# Mutations in a nanobody directed at ribosomal protein bL17

The target was large ribosomal subunit protein bL17: MRHRCRVPKLGRPADQRDALIRTLTTELLRHGRISTTLARAKVIRSEADRMITLAKDGSLAARRQASGFLYDPELVQSVFAAAQERYGSRRGGYTRILRTVARRGDNSPMAIIELV

The starting nanobody, numbered sequentially, was: EVQLLESGGGEVQPGGSLRLSCAASGFTLSAYATSWYRQAPGKQREWVSTILPSGSTKYAESVKGRFTISRDNAKNTLYLQMSSLRAEDTAVYYCAKIYPFGRYNSEDSVEYWGQGTLVTVKP

Predicted structure:
């Protein structure tokens, strides 16, 4: 269950986790492939699919949502310009997750997530 | 770590043929647009050809009908088959990985460059 407060505050674990997911989603879309924990990869998959769906929509509202999530304005412009060409014939499933060996220090399940 | 390693350059007579190879590592080649560029001495680097993730191919007008871009997914290797070579084809040829949403024929969209391989077509 998510920790819930009346007003979100800087430095709380949920704010830090949200910023990390936004950063990793931005990096996934920029480079097409990232390595992270399996748990994060699953969340990033959902967010990346949402960003690509917004870019295929292309409306002003969709662009505002993507710009509010992704940290790179030039990336948003590029994704919106190219999403129909790259994914126009595909209906979801814009990423894949490849499980890798667990991280040595804390034995976390790790994965590579990449754009298809 | 992403690497692009070109090979196959050399000297050839006009009208001859060469095949360039680019061994890719650190990414799945077929998941990205990948390109050949070239740079003649004293000239700007220019786009030559691109293969898209879909397998669709694009060519600069100056090489259409003479050059063929292809890839071997099992070897993760990009190729450029060059035929009917001319003196103006003399250049260093570069393999390039394009950003996922980059324009396929814009140098600004190149995320990674190879080291280049020299092709010399004797006059």
């Amino acid at each position: 269950m998510r920790h819930r407060c009346r007003v979100p505050k800087l430095g709380r674990p949920a704010d830090q986790r949200d910023a990390l997911i936004r950063t990793l989603t931005t990096e996934l879309l920029r480079h097409g492939r990232i390595s992270t924990t399996l748990a994060r990869a699953k969340v990033i998959r959902s967010e990346a699919d949402r960003m690509i769906t917004l870019a295929k929509d292309g409306s002003l509202a969709a662009r505002r949502q993507a710009s509010g999530f992704l940290y790179d304005p030039e990336l948003v412009q590029s994704v919106f310009a190219a999403a129909q060409e790259r994914y126009g014939s595909r209906r979801g499933g814009y990423t894949r997750i490849l499980r890798t060996v667990a991280r040595r220090g804390d034995n976390s399940p790790m994965a590579i997530i990449e754009l298809v | 770590e992403v690497q692009l390693l070109e090979s196959g350059g050399g000297e050839v007579q006009p009208g001859g043929s060469l095949r360039l190879s680019c061994a890719a590592s650190g990414f799945t080649l077929s998941a990205y647009a990948t390109s050949w560029y070239r740079q003649a001495p004293g000239k700007q680097r220019e786009w030559v050809s691109t293969i898209l993730p879909s397998g669709s191919t694009k060519y600069a007008e100056s090489v259409k009908g003479r050059f063929t871009i292809s890839r071997d997914n099992a070897k993760n290797t990009l190729y450029l088959q060059m035929s009917s070579l001319r003196a103006e084809d003399t250049a260093v040829y570069y393999c390039a990985k394009i950003y996922p949403f980059g324009r396929y024929n814009s140098e600004d969209s190149v995320e990674y460059w190879g080291q280049g391989t020299l092709v010399t077509v004797k006059p």

All structures and changes in binding were computed predictions, not laboratory measurements.

## Round 1: T28D and A33G

In sum, T28D with A33G was a predicted improvement. In the binder's CDR1, T28 had only grazed target R96, whereas the negatively charged D28 formed a salt bridge with it. Position 33 made no lasting contact before or after. Elsewhere, binder L52 gained packing against target E85, and binder Y99 lost its packing against target R30. The charge pair was a plausible source of the gain, although the mutations were not tested separately. This variant became the parent sequence.

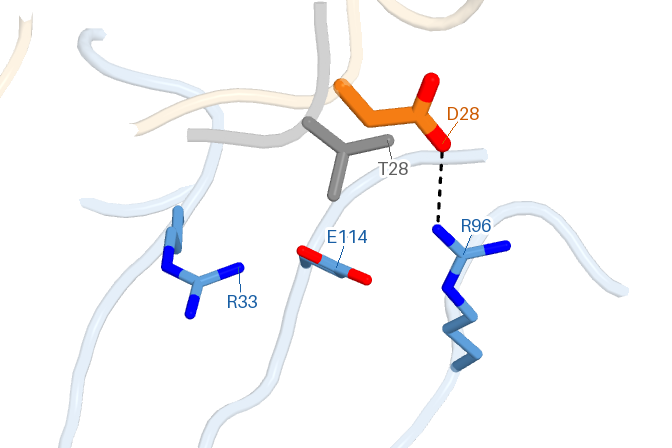
T28D beside target R33, R96 and E114, with the old side chain gray, the new one orange and target residues blue. The close-ups each come from a single predicted structure, whose polar contacts are dashed; only those that persist from model to model count as bonds in the text.

## Round 2: A31S and P100L

With A31S and P100L, the binder was predicted to bind far more weakly than the parent sequence. The backbones of binder A31 and P100 had both hydrogen-bonded to target R86, and P100, in CDR3, had rested against target R30, H31 and L115. The variant could not be placed reliably. Proline's rigid ring may have held the loop in shape, but a cost from A31S could not be excluded. Neither mutation was kept.

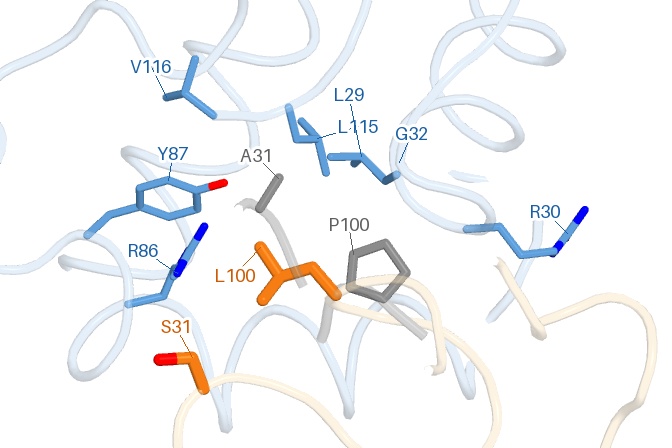
P100L and A31S with target residues including R30, R86 and L115.

## Round 3: Y99W and F101V

Modelled binding fell sharply after Y99W and F101V, and the parent sequence stayed. Binder Y99 had only brushed the target, but its CDR3 neighbour F101 had nestled among target L29, I52, S78, V79, A82, R86, Y87 and L115. No dependable complex emerged. Valine was probably too small to fill this largely hydrophobic pocket, though the bulkier W99 may also have interfered.

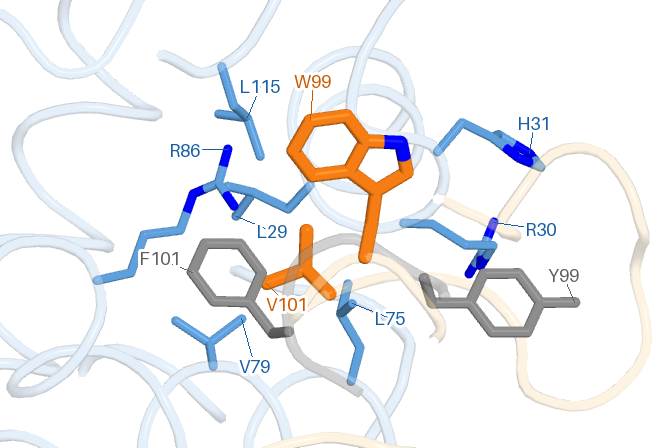
F101V and Y99W with target residues including L29, R30, H31 and V79.

## Round 4: S54M and Y99D

For this binder, S54M with Y99D greatly hindered predicted binding and was discarded. In CDR2, S54 had hydrogen-bonded to target E85, using a hydroxyl that methionine lacks. The nanobody adopted a different pose, with M54 against target V79, R86 and L115, while D99 made no steady contact. Methionine thus lay on part of the surface previously occupied by binder F101, suggesting that the new contacts came at the expense of a better arrangement.

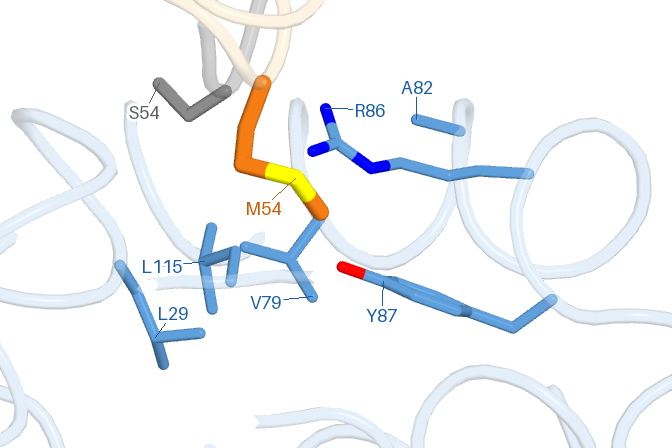
S54M near target V79, R86 and L115, with the old binder laid onto the new pose.

## Round 5: S56T and P100L

Against the parent sequence, S56T with P100L was computed to be far worse and was set aside. Binder S56, in CDR2, had made only glancing contact with target E85, and the variant's position was uncertain. Because P100L had now accompanied large losses with different partners, removal of the proline was the likelier cause.

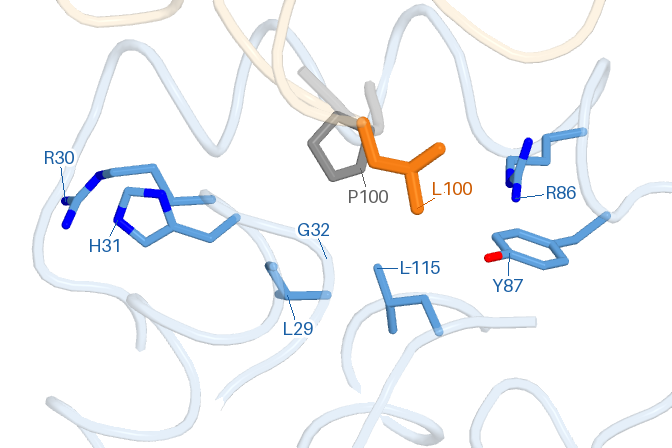
P100L with target residues including R30, H31, R86 and L115.

## Round 6: D28L and A31W

The D28L and A31W mutations seemed to hurt predicted binding severely, and both were dropped. Leucine at binder position 28 gave up the salt bridge to target R96 and found no stable replacement. W31 kept the backbone hydrogen bond to target R86 and added packing against target R96 and E114. Covering these charged residues with a large ring evidently did not offset whatever the pair of mutations cost.

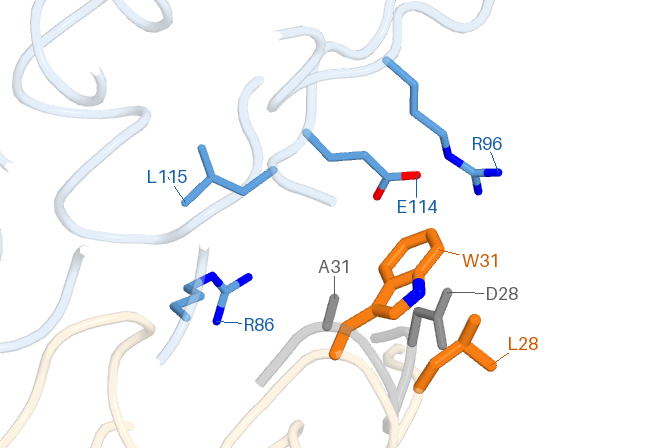
A31W and D28L with target R86, R96, E114 and L115.

## Round 7: L29F and K58Y

Taken together, binder mutations L29F and K58Y were a predicted improvement. Position 29, in CDR1, had no persistent target contact as either residue. In CDR2, K58 had also lacked one, and Y58 only just reached target E85. These contacts did not explain the gain, although an effect on loop shape was possible. Both mutations entered the parent sequence.

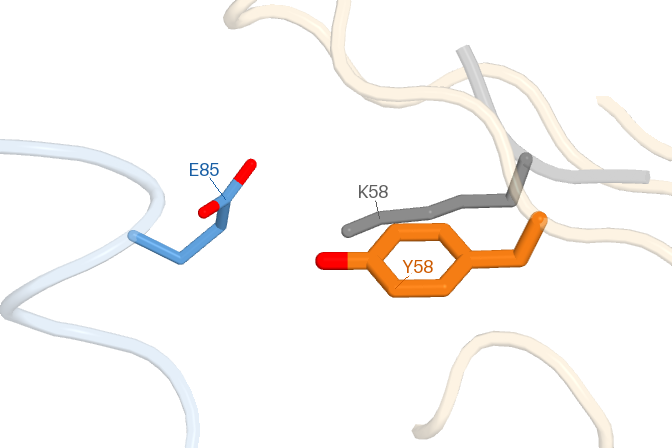
K58Y with target E85.

## Round 8: Y58T and F101I

The binder carrying Y58T and F101I was expected to bind much more weakly and was not retained. Binder Y58 had been marginal to the interface, whereas F101 had filled the target pocket, and the variant had no trustworthy pose. Isoleucine is hydrophobic but branched and smaller than phenylalanine, so the pocket may have required the broad, flat ring.

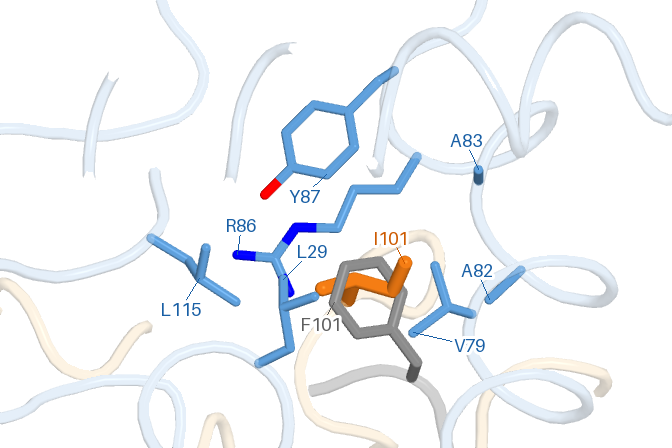
F101I with target residues including L29, V79, Y87 and L115.

## Round 9: D28Y and S56R

After D28Y and S56R, modelled binding moved neither clearly up nor down, and the parent sequence stood. Binder D28 had paired with target R96 but also lain near the like-charged target E114. Y28 instead packed against target R96, E114 and V116. Binder S56, which by now hydrogen-bonded to target E85, became an arginine that scarcely met it despite their opposite charges. New packing and relief of repulsion may have balanced the lost polar bonds.

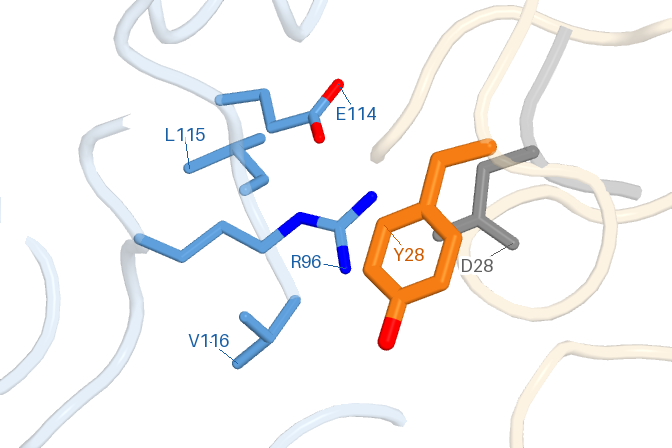
D28Y with target R96, E114, L115 and V116.

## Round 10: S54Y and R103L

S54Y with R103L strongly hindered computed binding and was rejected. Binder position 54 exchanged its hydrogen bond to target E85 for packing against target R86, while position 103, in CDR3, remained without steady contact. Packing was also lost between binder L52 and target E85, and between binder F101 and target I52. Tyrosine was perhaps too bulky for a place that suited serine.

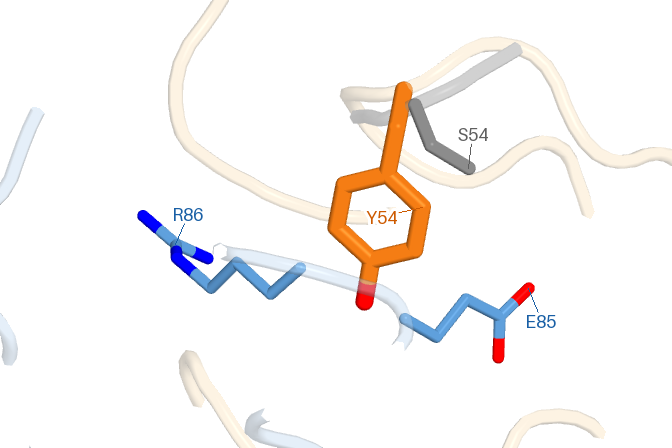
S54Y with target E85 and R86.

## Round 11: F101I and E111D

Compared with the parent sequence, F101I with E111D was predicted to be far worse and was not adopted. Binder E111, in CDR3, had hydrogen-bonded to target H31, which the shorter aspartate might reach less easily. No reliable structure was available to show this, and loss of the F101 ring again offered a likely explanation.

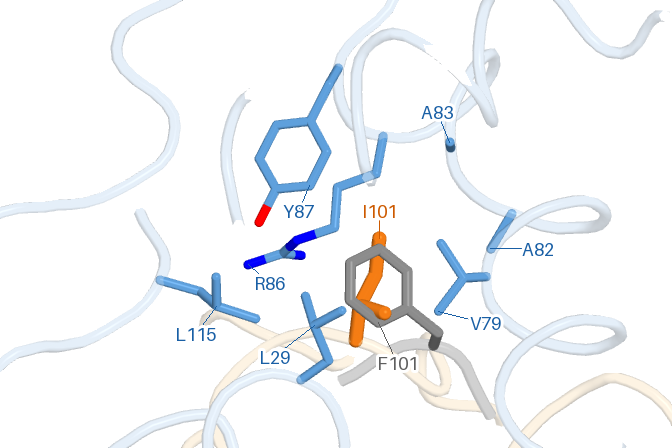
F101I with target residues including V79, A82, R86 and Y87.

## Round 12: Y32F and L52V

The Y32F and L52V mutations appeared to hurt modelled binding, so neither was kept. In CDR1, Y32 had hydrogen-bonded to the backbone of target H31. Without the hydroxyl, F32 merely skimmed target H31, G32 and R86. In CDR2, the shorter V52 retained little of leucine's packing against target E85. Either loss could have contributed.

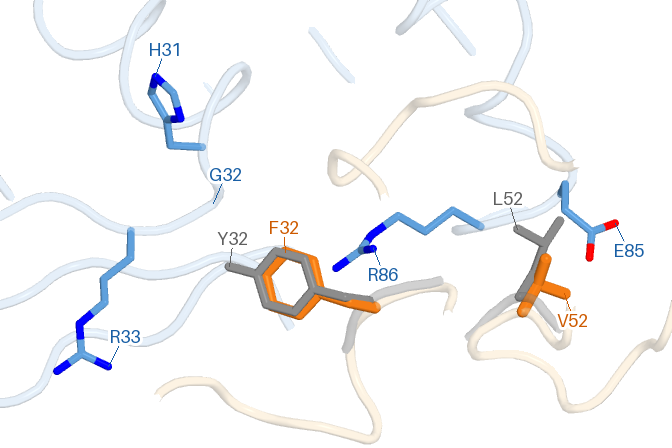
Y32F and L52V with target residues including H31, G32 and E85.

## Round 13: P100W and R103L

Overall, P100W with R103L was a large predicted setback and was discarded. Binder W100 kept the backbone hydrogen bond to target R86, packed against target R86, L115 and V116, and hydrogen-bonded to target Y87, while binder L103 met target S78. However, proline's contacts with target R30 and H31 disappeared, as did the salt bridge from binder D28 to target R96. Binder D108 also approached the like-charged target E74. Accommodating tryptophan may have disturbed the wider interface.

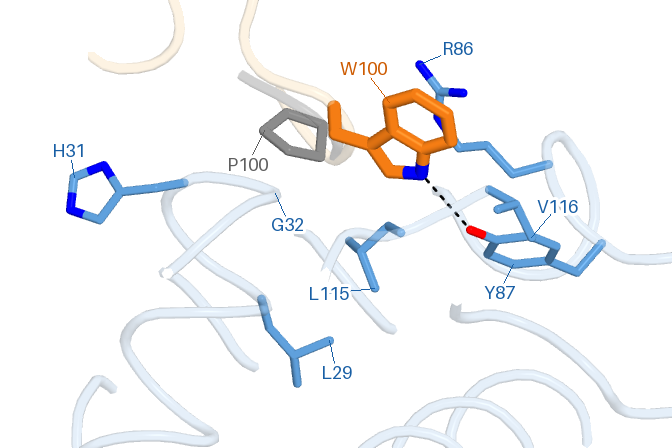
P100W with target residues including R86, Y87, L115 and V116.

## Round 14: L52K and E111Q

With L52K and E111Q, the binder was predicted to bind more weakly than the parent sequence, which was retained. Binder K52 still packed against target E85 and added a salt bridge to it. Binder Q111 hydrogen-bonded to the backbone of target H31, while binder Y32 lost its own bond to that backbone. The new charge pair apparently did not compensate, perhaps because charged groups must shed water to meet.

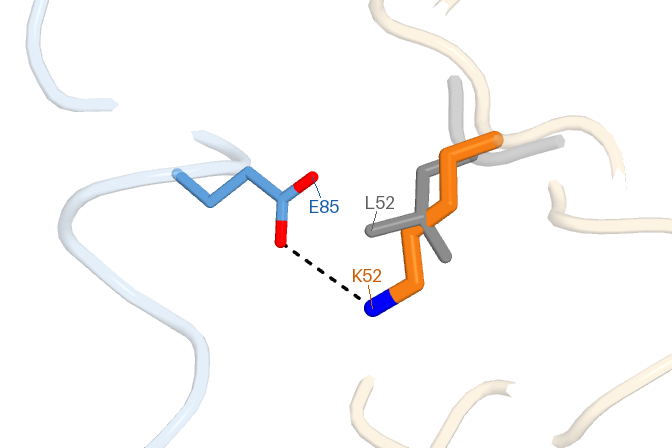
L52K with target E85.

## Round 15: L52H and F101Y

Predicted binding dropped steeply after L52H and F101Y, and neither was carried forward. Histidine replaced the binder leucine that had leaned on target E85, and tyrosine added a hydroxyl to the ring that had occupied the target pocket. The complex could not be modelled with confidence, but a polar group would plausibly fit poorly among target L29, V79 and L115.

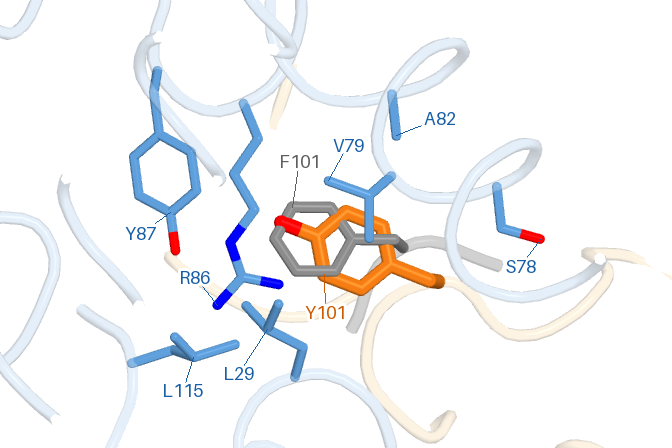
F101Y with target residues including L29, V79, A82 and L115.

## Round 16: A31V and F101Y

For this binder, A31V with F101Y severely hindered expected binding, leaving the parent sequence unchanged. No convincing pose was found. Binder A31 had engaged target R86 through its backbone, which valine could in principle also do. The recurrence of F101Y pointed toward the added hydroxyl, although crowding by V31 remained possible.

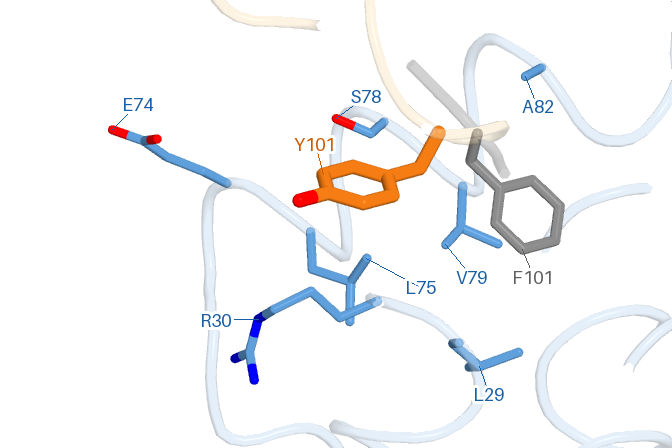
F101Y with target residues including L29, S78 and V79, with the variant laid onto the earlier design's pose.

## Round 17: P100S and F101I

Relative to the parent sequence, P100S with F101I was computed to be far worse and was rejected. The binder's placement was again unresolved. The pair removed both the proline that had lain against target R30 and H31 and the adjacent aromatic ring, probably sacrificing loop rigidity and pocket fit together.

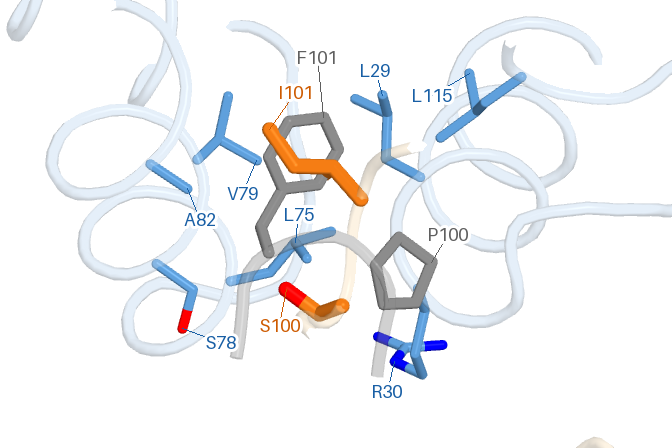
F101I and P100S with target residues including L29, R30, V79 and L115.

## The final design and what the predictions favored

The best design came from round 7, carried T28D, L29F, A33G and K58Y, and had this sequence: EVQLLESGGGEVQPGGSLRLSCAASGFDFSAYGTSWYRQAPGKQREWVSTILPSGSTYYAESVKGRFTISRDNAKNTLYLQMSSLRAEDTAVYYCAKIYPFGRYNSEDSVEYWGQGTLVTVKP

Its interface was confidently modelled, and its predicted binding was far better than that of the starting nanobody.

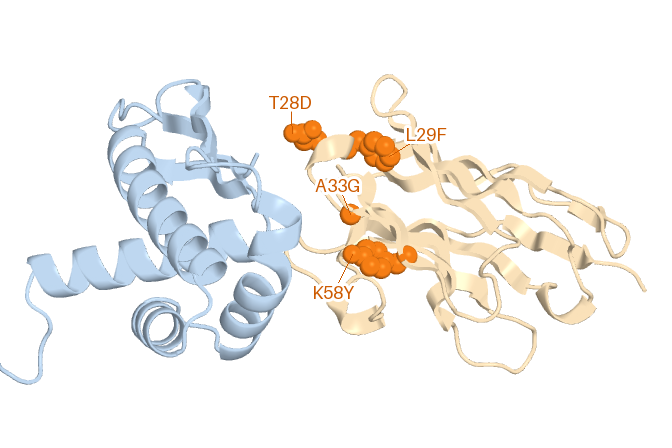
The final complex, with the target pale blue, the binder pale orange and side chains that differ from the start as orange spheres.

The predictions favored a binder anchored by CDR3, with phenylalanine at 101 in the pocket around target L29, V79, Y87 and L115, and proline at 100 against target R30 and H31. Around this core, they favored binder Y32 and E111 hydrogen-bonding to target H31, and a small A31 whose backbone met target R86. Target E85 was best served by leucine at binder position 52 and a small hydrogen-bonding serine at 54, supported by S56. Binder position 28 suited aspartate opposite target R96, although tyrosine did about as well in the company of S56R. Binder F29, G33 and Y58 accompanied gains without a clear interface role.

The predictions argued against replacing binder P100 or F101, even with similar residues, enlarging position 54, or trading established hydrogen bonds for extra contacts elsewhere. Because every mutation was made as part of a pair, these preferences for individual positions remained inferences.